# Mutations in a minibinder against a transglycosylase SLT domain protein

The target was a transglycosylase SLT domain-containing protein from Chloroflexota.

Target sequence: MIDQVFGAYAPAAKRIATCESSMNPKARNTISIGGSHAEGLFQILYPSTWKGTSQASQSPYNASANIKAAHDIFVRDGHSWREWACQP

Starting binder sequence: SEFSGLSKEELQKKKKESDKELAELFEKMSPEQKKKMEDHYLELVKVVKKGQREINRIKKEQGEVSDEDYKEFYIKSLEAMQKLIEKIKKELAQ

The two are predicted to dock like this:
């Protein structure tokens, strides 16, 4: 799924997901930030950041949805990983 | 620091209080103000994520996480959160 969604950027995306969640689609950060938690494969803040993605109606623990949401964020930032603590 | 003498339970309580304050302050900001604060917000997110990864690493390597390790994580998170709260308050006061 990462290969299909990220294309040429898939190797970088795999490194981010490995660093952020150890490739665990069920990963959850237990510390809230303004009522949101980092969730899933790419550790996207739910509900705050998540609700602004194409996957707003999906669970952040759905691997396919989380990958697509991460791609949305990457693209809207100008093909940038600036919103992730881990870097490729 | 203000937080260094607190118990784990006291730090957790202050974290909850600060988190609620941040949520309320963020709600008061206009879309333009939120954009202005975006980099500061992202910095807080990175501190919190880094802390969680460190806690996960300790648990994996040692089997348990000590109260002192949790306290260090909460203190770092609280300090970053207070810094953001102060920046937002200054922005709203202008």
């Amino acid at each position: 799924m990462i290969d299909q969604v990220f294309g040429a950027y898939a190797p970088a995306a795999k490194r981010i997901a490995t660093c952020e969640s150890s490739m665990n689609p069920k990963a959850r950060n237990t510390i809230s930030i303004g009522g949101s938690h980092a969730e899933g494969l790419f550790q996207i803040l739910y509900p705050s950041t998540w609700k602004g993605t194409s996957q707003a109606s999906q669970s952040p623990y759905n691997a396919s949805a989380n990958i697509k949401a991460a791609h949305d964020i990457f693209v809207r930032d100008g093909h940038s990983w600036r919103e992730w603590a881990c870097q490729p | 620091s203000e937080f260094s003498g607190l118990s784990k339970e006291e730090l957790q309580k202050k974290k909850k209080e600060s988190d609620k304050e941040l949520a309320e302050l963020f709600e008061k900001m206009s879309p333009e103000q939120k954009k202005k604060m975006e980099d500061h917000y992202l910095e807080l997110v990175k501190v919190v994520k880094k802390g969680q990864r460190e806690i996960n690493r300790i648990k994996k390597e040692q089997g348990e996480v000590s109260d002192e390790d949790y306290k260090e994580f909460y203190i770092k998170s609280l300090e970053a959160m207070q810094k953001l709260i102060e920046k937002i308050k200054k922005e709203l006061a202008q």

All structures and binding outcomes here were predicted by computer, and none was measured.

1. K15L was predicted to bind far better than the starting design. In binder helix 1, Lys15 had hydrogen-bonded to the backbone of target Ser32, whereas leucine packed against target Ile31. Binder Val48 also gained a backbone hydrogen bond to target Asn29. Covering the hydrophobic isoleucine was probably worth more than the lysine's polar contact. This variant became the current lead.

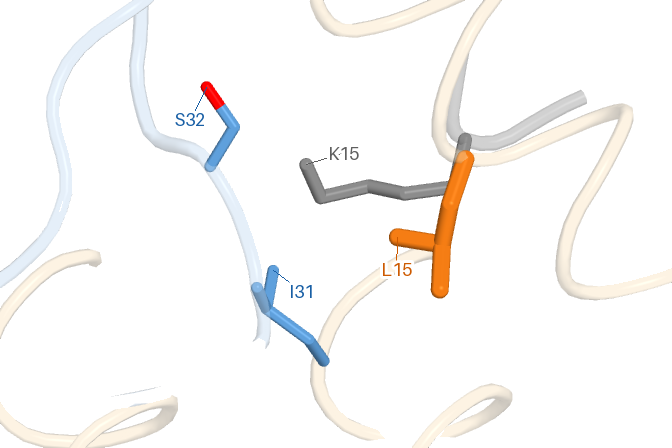
K15L is shown beside target Ile31 and Ser32, with the old side chain gray, the new one orange and the target residues blue. Each close-up shows one of several predicted models, with close polar atoms joined by dashes; the text goes by what most predictions agree on, which may be fewer bonds.

2. Y41F with F73V was predicted to be neutral, so the current lead stood. In helix 2, Phe41 kept the tyrosine's contacts with target Ile33 and Leu45, suggesting that the hydroxyl added little. In helix 3, the smaller Val73 hardly reached target Ile31, and binder Leu15, Leu22 and Leu44 also lost packing. Binder Lys49 gained packing against target Glu20, but the contacts did not clearly explain why the losses were tolerated.

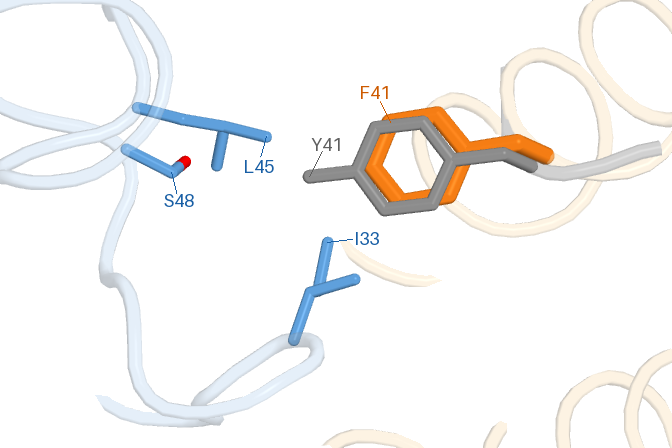
Y41F is shown with target Ile33, Leu45 and Ser48.

3. F26L and K49T together were predicted to be beneficial. Leu26 in helix 1 only grazed target Gly34, where phenylalanine had rested. Thr49 in helix 2 gave up the lysine's salt bridge to target Glu20 and its hydrogen bond to the Gln43 backbone. Meanwhile, binder Leu22 gained contact with target Ile33, and binder Lys46 with target Glu83 and Trp84. Shorter side chains may have let their neighbours settle closer, though neither mutation could be credited alone. Both were carried forward.

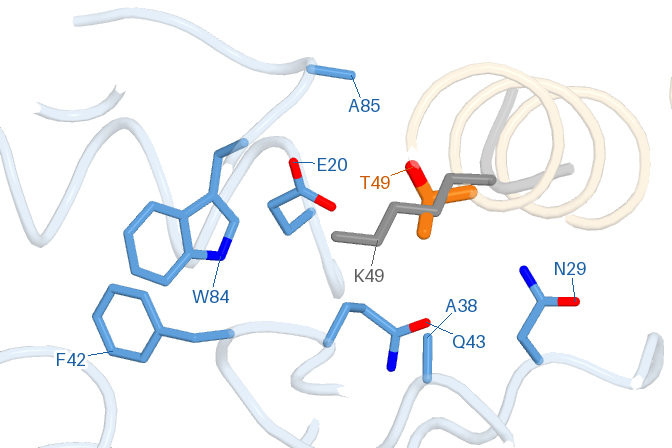
K49T is shown among target residues including Glu20, Gln43 and Ala85.

4. D19S with K46I was predicted to bind far worse than the current lead. Ser19 in helix 1 preserved the aspartate's hydrogen bonds to target Ser32, Gly34 and Gly35, but not its packing on Ile33 and Gly34. Ile46 in helix 2 touched only target Ala85, losing the lysine's hydrogen bond to the Arg82 backbone and its contacts with Glu83 and Trp84. Either mutation could have been responsible, and neither was kept.

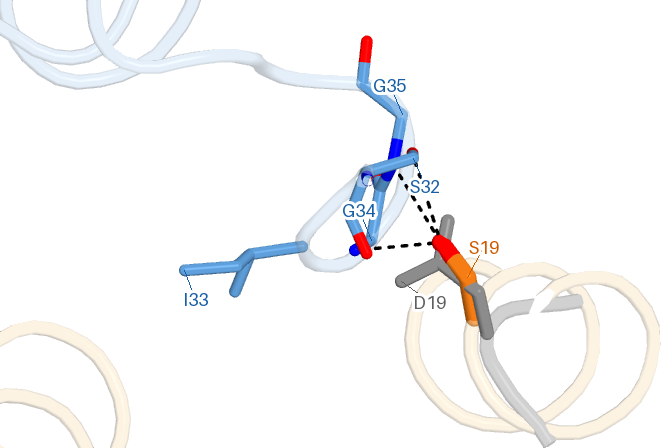
D19S is shown with target Ser32 through Gly35.

5. D19H was predicted to be strongly deleterious. Binder Asp19 had fitted closely against the target loop from Ser32 to Gly35, and the histidine variant could not be placed reliably on the target. A bulky ring was presumably a poor substitute for a compact carboxylate there.

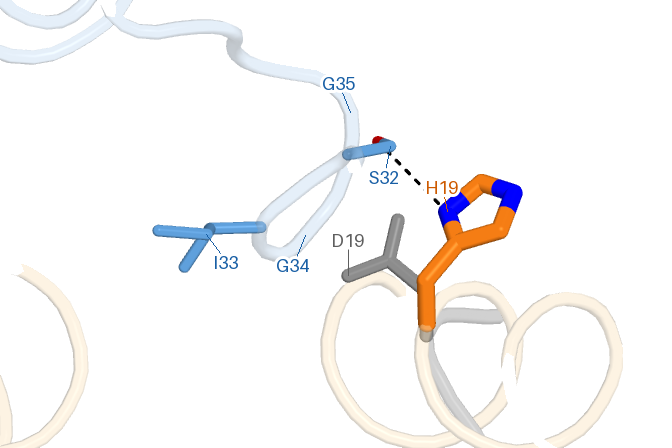
D19H is shown beside target Ser32, Ile33, Gly34 and Gly35.

6. Combining D19L and V45F gave a design predicted to bind much worse. No dependable model of the complex emerged. Leucine could not supply the side-chain hydrogen bonds of binder Asp19, while phenylalanine may have crowded target Ile33 and Leu45 beside helix 2. The two effects could not be separated.

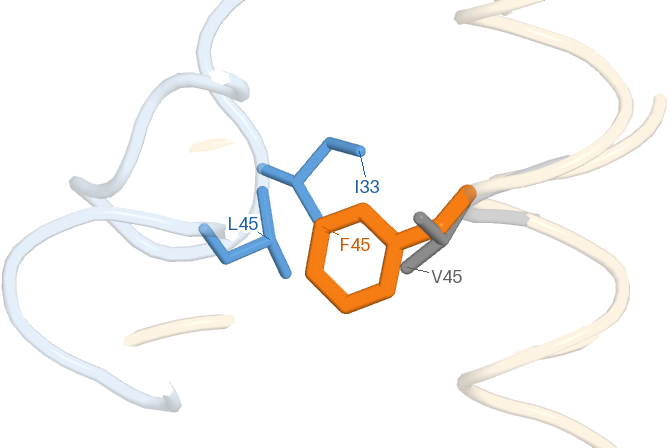
V45F is overlaid on the earlier design's pose, near target Ile33 and Leu45.

7. R53I was predicted to bind better. Arg53 in helix 2 had formed a salt bridge with target Glu20 and lain against Cys19, Glu20 and Cys86. Isoleucine kept only the Cys19 contact, but binder Thr49 and Lys50 both gained packing on target Ala85. A compact hydrophobic group may have suited this patch, since an exposed salt bridge competes with water and often contributes little. The mutation joined the current lead.

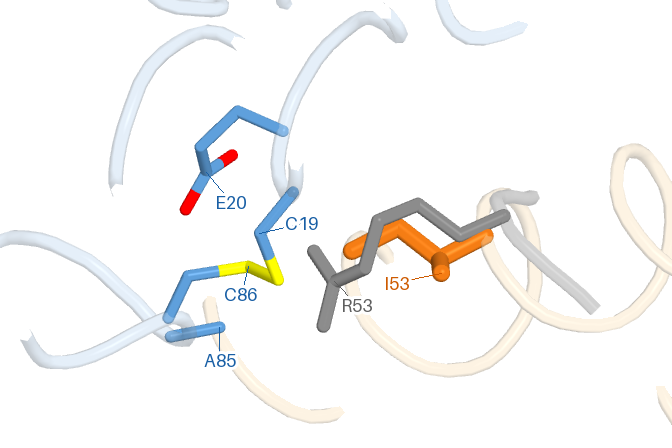
R53I is shown with target Cys19, Glu20, Ala85 and Cys86.

8. For A23K, the prediction was far worse binding. Ala23 in helix 1 had sat against target Gly34, and with lysine the binder's placement became uncertain. Glycine lets a neighbouring helix approach very closely, which probably left room for a methyl group but not a long, charged chain.

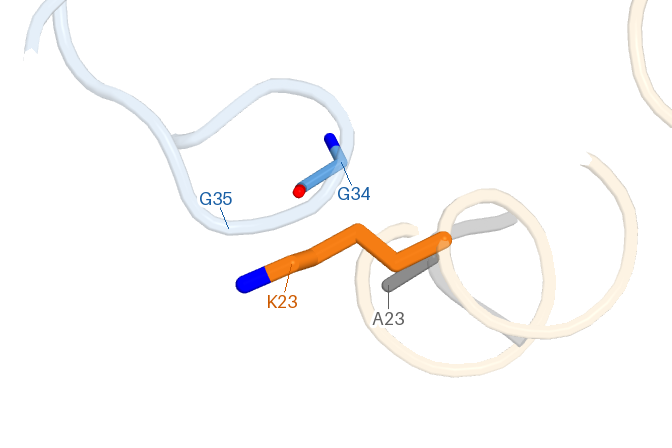
A23K is superimposed on the earlier design's pose, beside target Gly34 and Gly35.

9. D19N was predicted to be highly deleterious. Asparagine hydrogen-bonded to the backbone of target Ser32, Ile33 and Gly34, but lacked the aspartate's bonds to the Ser32 side chain and the Gly35 backbone. Because the two residues are nearly the same size, bulk alone could not explain this position's sensitivity. The loop seemed to prefer a charged carboxylate, whose two oxygens both accept hydrogen bonds.

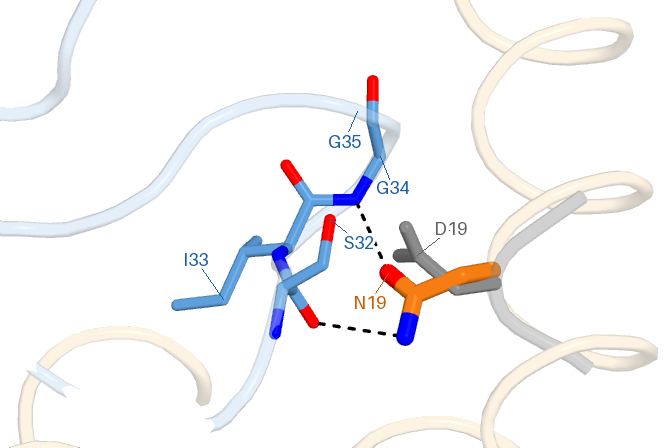
D19N is shown against target Ser32 through Gly35.

10. V48M was predicted to bind far worse. In helix 2, methionine still contacted target Ile31 and Ile33, but the valine's backbone hydrogen bond to target Asn29 disappeared. Binder Gln52 also lost its hydrogen bonds to target Thr30, and binder Ile53 left target Cys19. The longer side chain may have pushed this stretch of helix away.

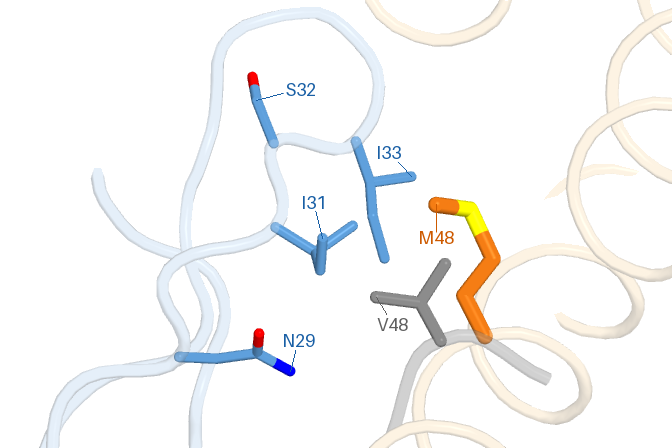
V48M is shown with target Asn29, Ile31, Ser32 and Ile33.

11. Together, D19L and V48M were predicted to be strongly deleterious. The modelled complex was too uncertain for its contacts to be read. V48M had already been costly alone, and removing the binder's Asp19 carboxylate from the target loop plausibly added to the harm.

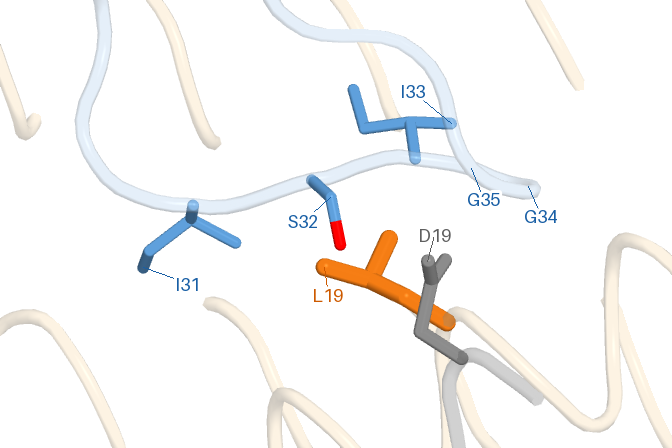
D19L is laid onto the earlier design's pose, with target Ile31 through Gly35.

12. The V48L variant was predicted to bind worse. Like valine, leucine packed on target Ile31 and Ile33 and made the backbone hydrogen bond to Asn29, so the contacts did not explain the decline. Taken with the larger penalty for methionine, it suggested a space best suited to a short, branched side chain.

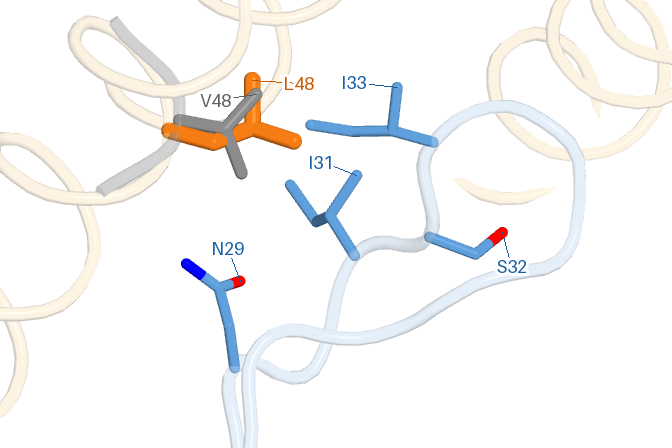
V48L is shown beside target Asn29, Ile31, Ser32 and Ile33.

13. L42Y was predicted to be deleterious. Leu42 in helix 2 had rested against target Glu83. Tyrosine kept that contact, added a hydrogen bond to it and reached target Arg82. These additions did not account for the outcome, although fitting a large ring among charged groups may have carried its own cost.

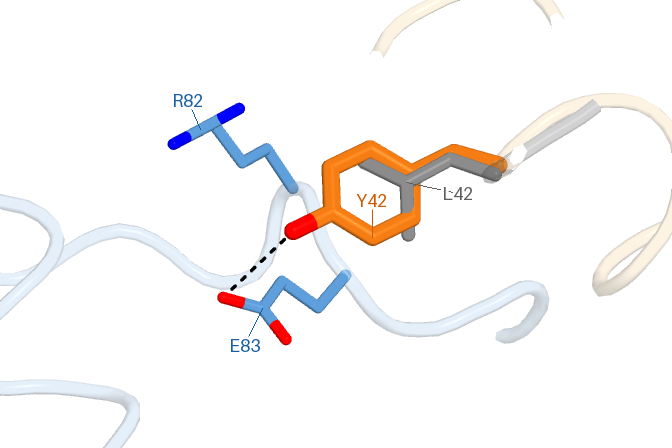
L42Y is shown with target Arg82 and Glu83.

14. With F73Y, the design was predicted to bind far worse. Phe73 in helix 3 had packed against target Ile31, whereas tyrosine made no consistent contact. Binder Val48 also lost its hydrogen bond to target Asn29. Valine had been tolerated here in trial 2, alongside Y41F, so the likelier problem was accommodating the added hydroxyl rather than losing the packing.

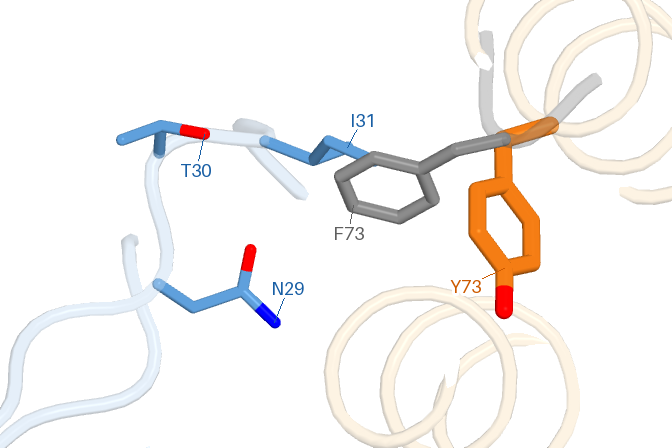
F73Y is shown near target Asn29, Thr30 and Ile31.

15. K46R was predicted to be neutral and was not adopted. Arginine retained contact with target Ala85 but lacked the lysine's hydrogen bond to the Arg82 backbone and its packing on Trp84. Those contacts therefore appeared dispensable, at least while the side chain remained long and positive.

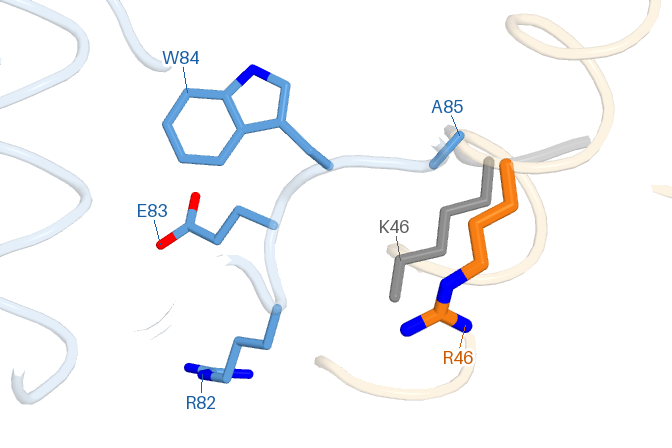
K46R is shown with target Arg82 through Ala85.

16. K50Y was predicted to bind much worse. Lys50 in helix 2 had leaned on target Ala85, and the variant yielded no trustworthy binding arrangement. That contact had vanished without penalty in trial 15, so the rigid ring or the loss of charge was the more plausible cause.

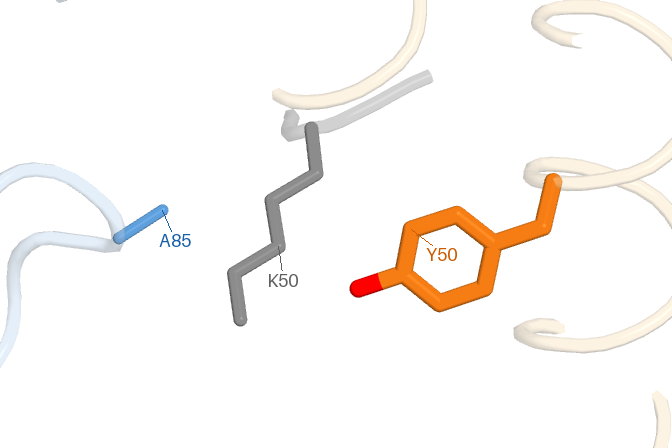
K50Y is overlaid on the earlier design's pose, next to target Ala85.

17. The pair Y41M and I53N was predicted to be highly deleterious. Binder Met41 only brushed target Ile33, where tyrosine had covered both Ile33 and Leu45. Binder Asn53 traded packing on target Cys19 for a hydrogen bond to its backbone and contact with Glu20. Both mutations reduced hydrophobic contact, a possible cause, but neither was tested alone.

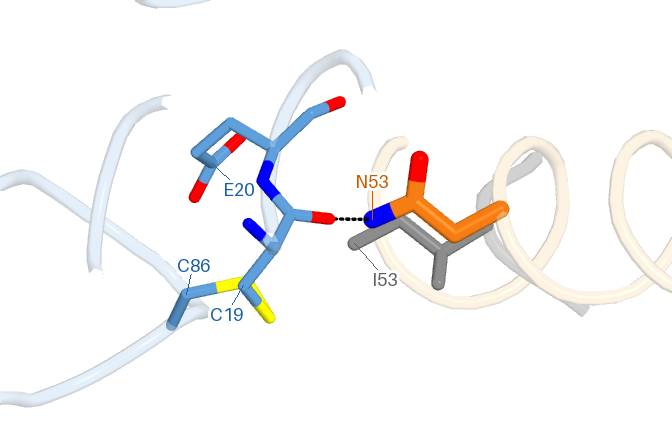
I53N is shown with target Cys19, Glu20 and Cys86.

18. V45S with K46I was predicted to bind far worse. Binder Ser45 scarcely met target Ile33, against which valine had packed, and binder Ile46 again touched only target Ala85. The salt bridge from binder Glu38 to target Arg82 was also lost. A polar serine probably suited this hydrophobic patch poorly, but K46I had now appeared in two strongly deleterious pairs and could also have been responsible.

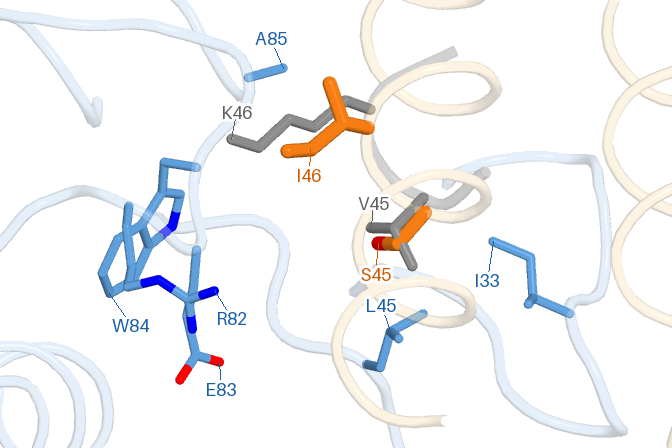
V45S and K46I are shown with target Ile33, Leu45 and Arg82 through Ala85.

The best design overall came from trial 7. It carried K15L, F26L, K49T and R53I, and was predicted to bind far better than the start, with a confidently modelled interface.

Final binder sequence: SEFSGLSKEELQKKLKESDKELAELLEKMSPEQKKKMEDHYLELVKVVTKGQIEINRIKKEQGEVSDEDYKEFYIKSLEAMQKLIEKIKKELAQ

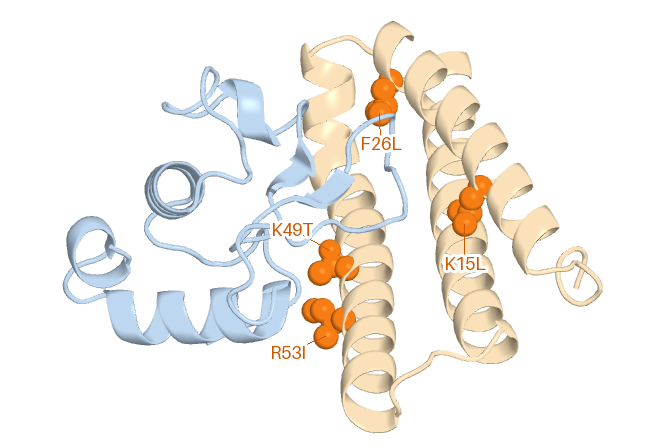
The whole final complex is shown with the target pale blue, the binder pale orange and the side chains that differ from the start as orange spheres.

The predictions favored a binder that fitted closely around the target loop from Asn29 to Gly35. On the binder, this meant aspartate at 19 and glutamine at 52 for hydrogen bonds, a small residue at 23 and valine at 48. Binder Leu15, Phe73 and Tyr74 covered target Ile31, while Leu44, Val45 and an aromatic ring at 41 covered target Ile33. Beyond that loop, the predictions favored isoleucine at 53 against target Cys19, lysine or arginine at 46 near target Ala85, and the binder pair Leu26 and Thr49. They disfavored replacing Asp19, enlarging binder positions 23, 42 or 48, and placing tyrosine at 50 or 73.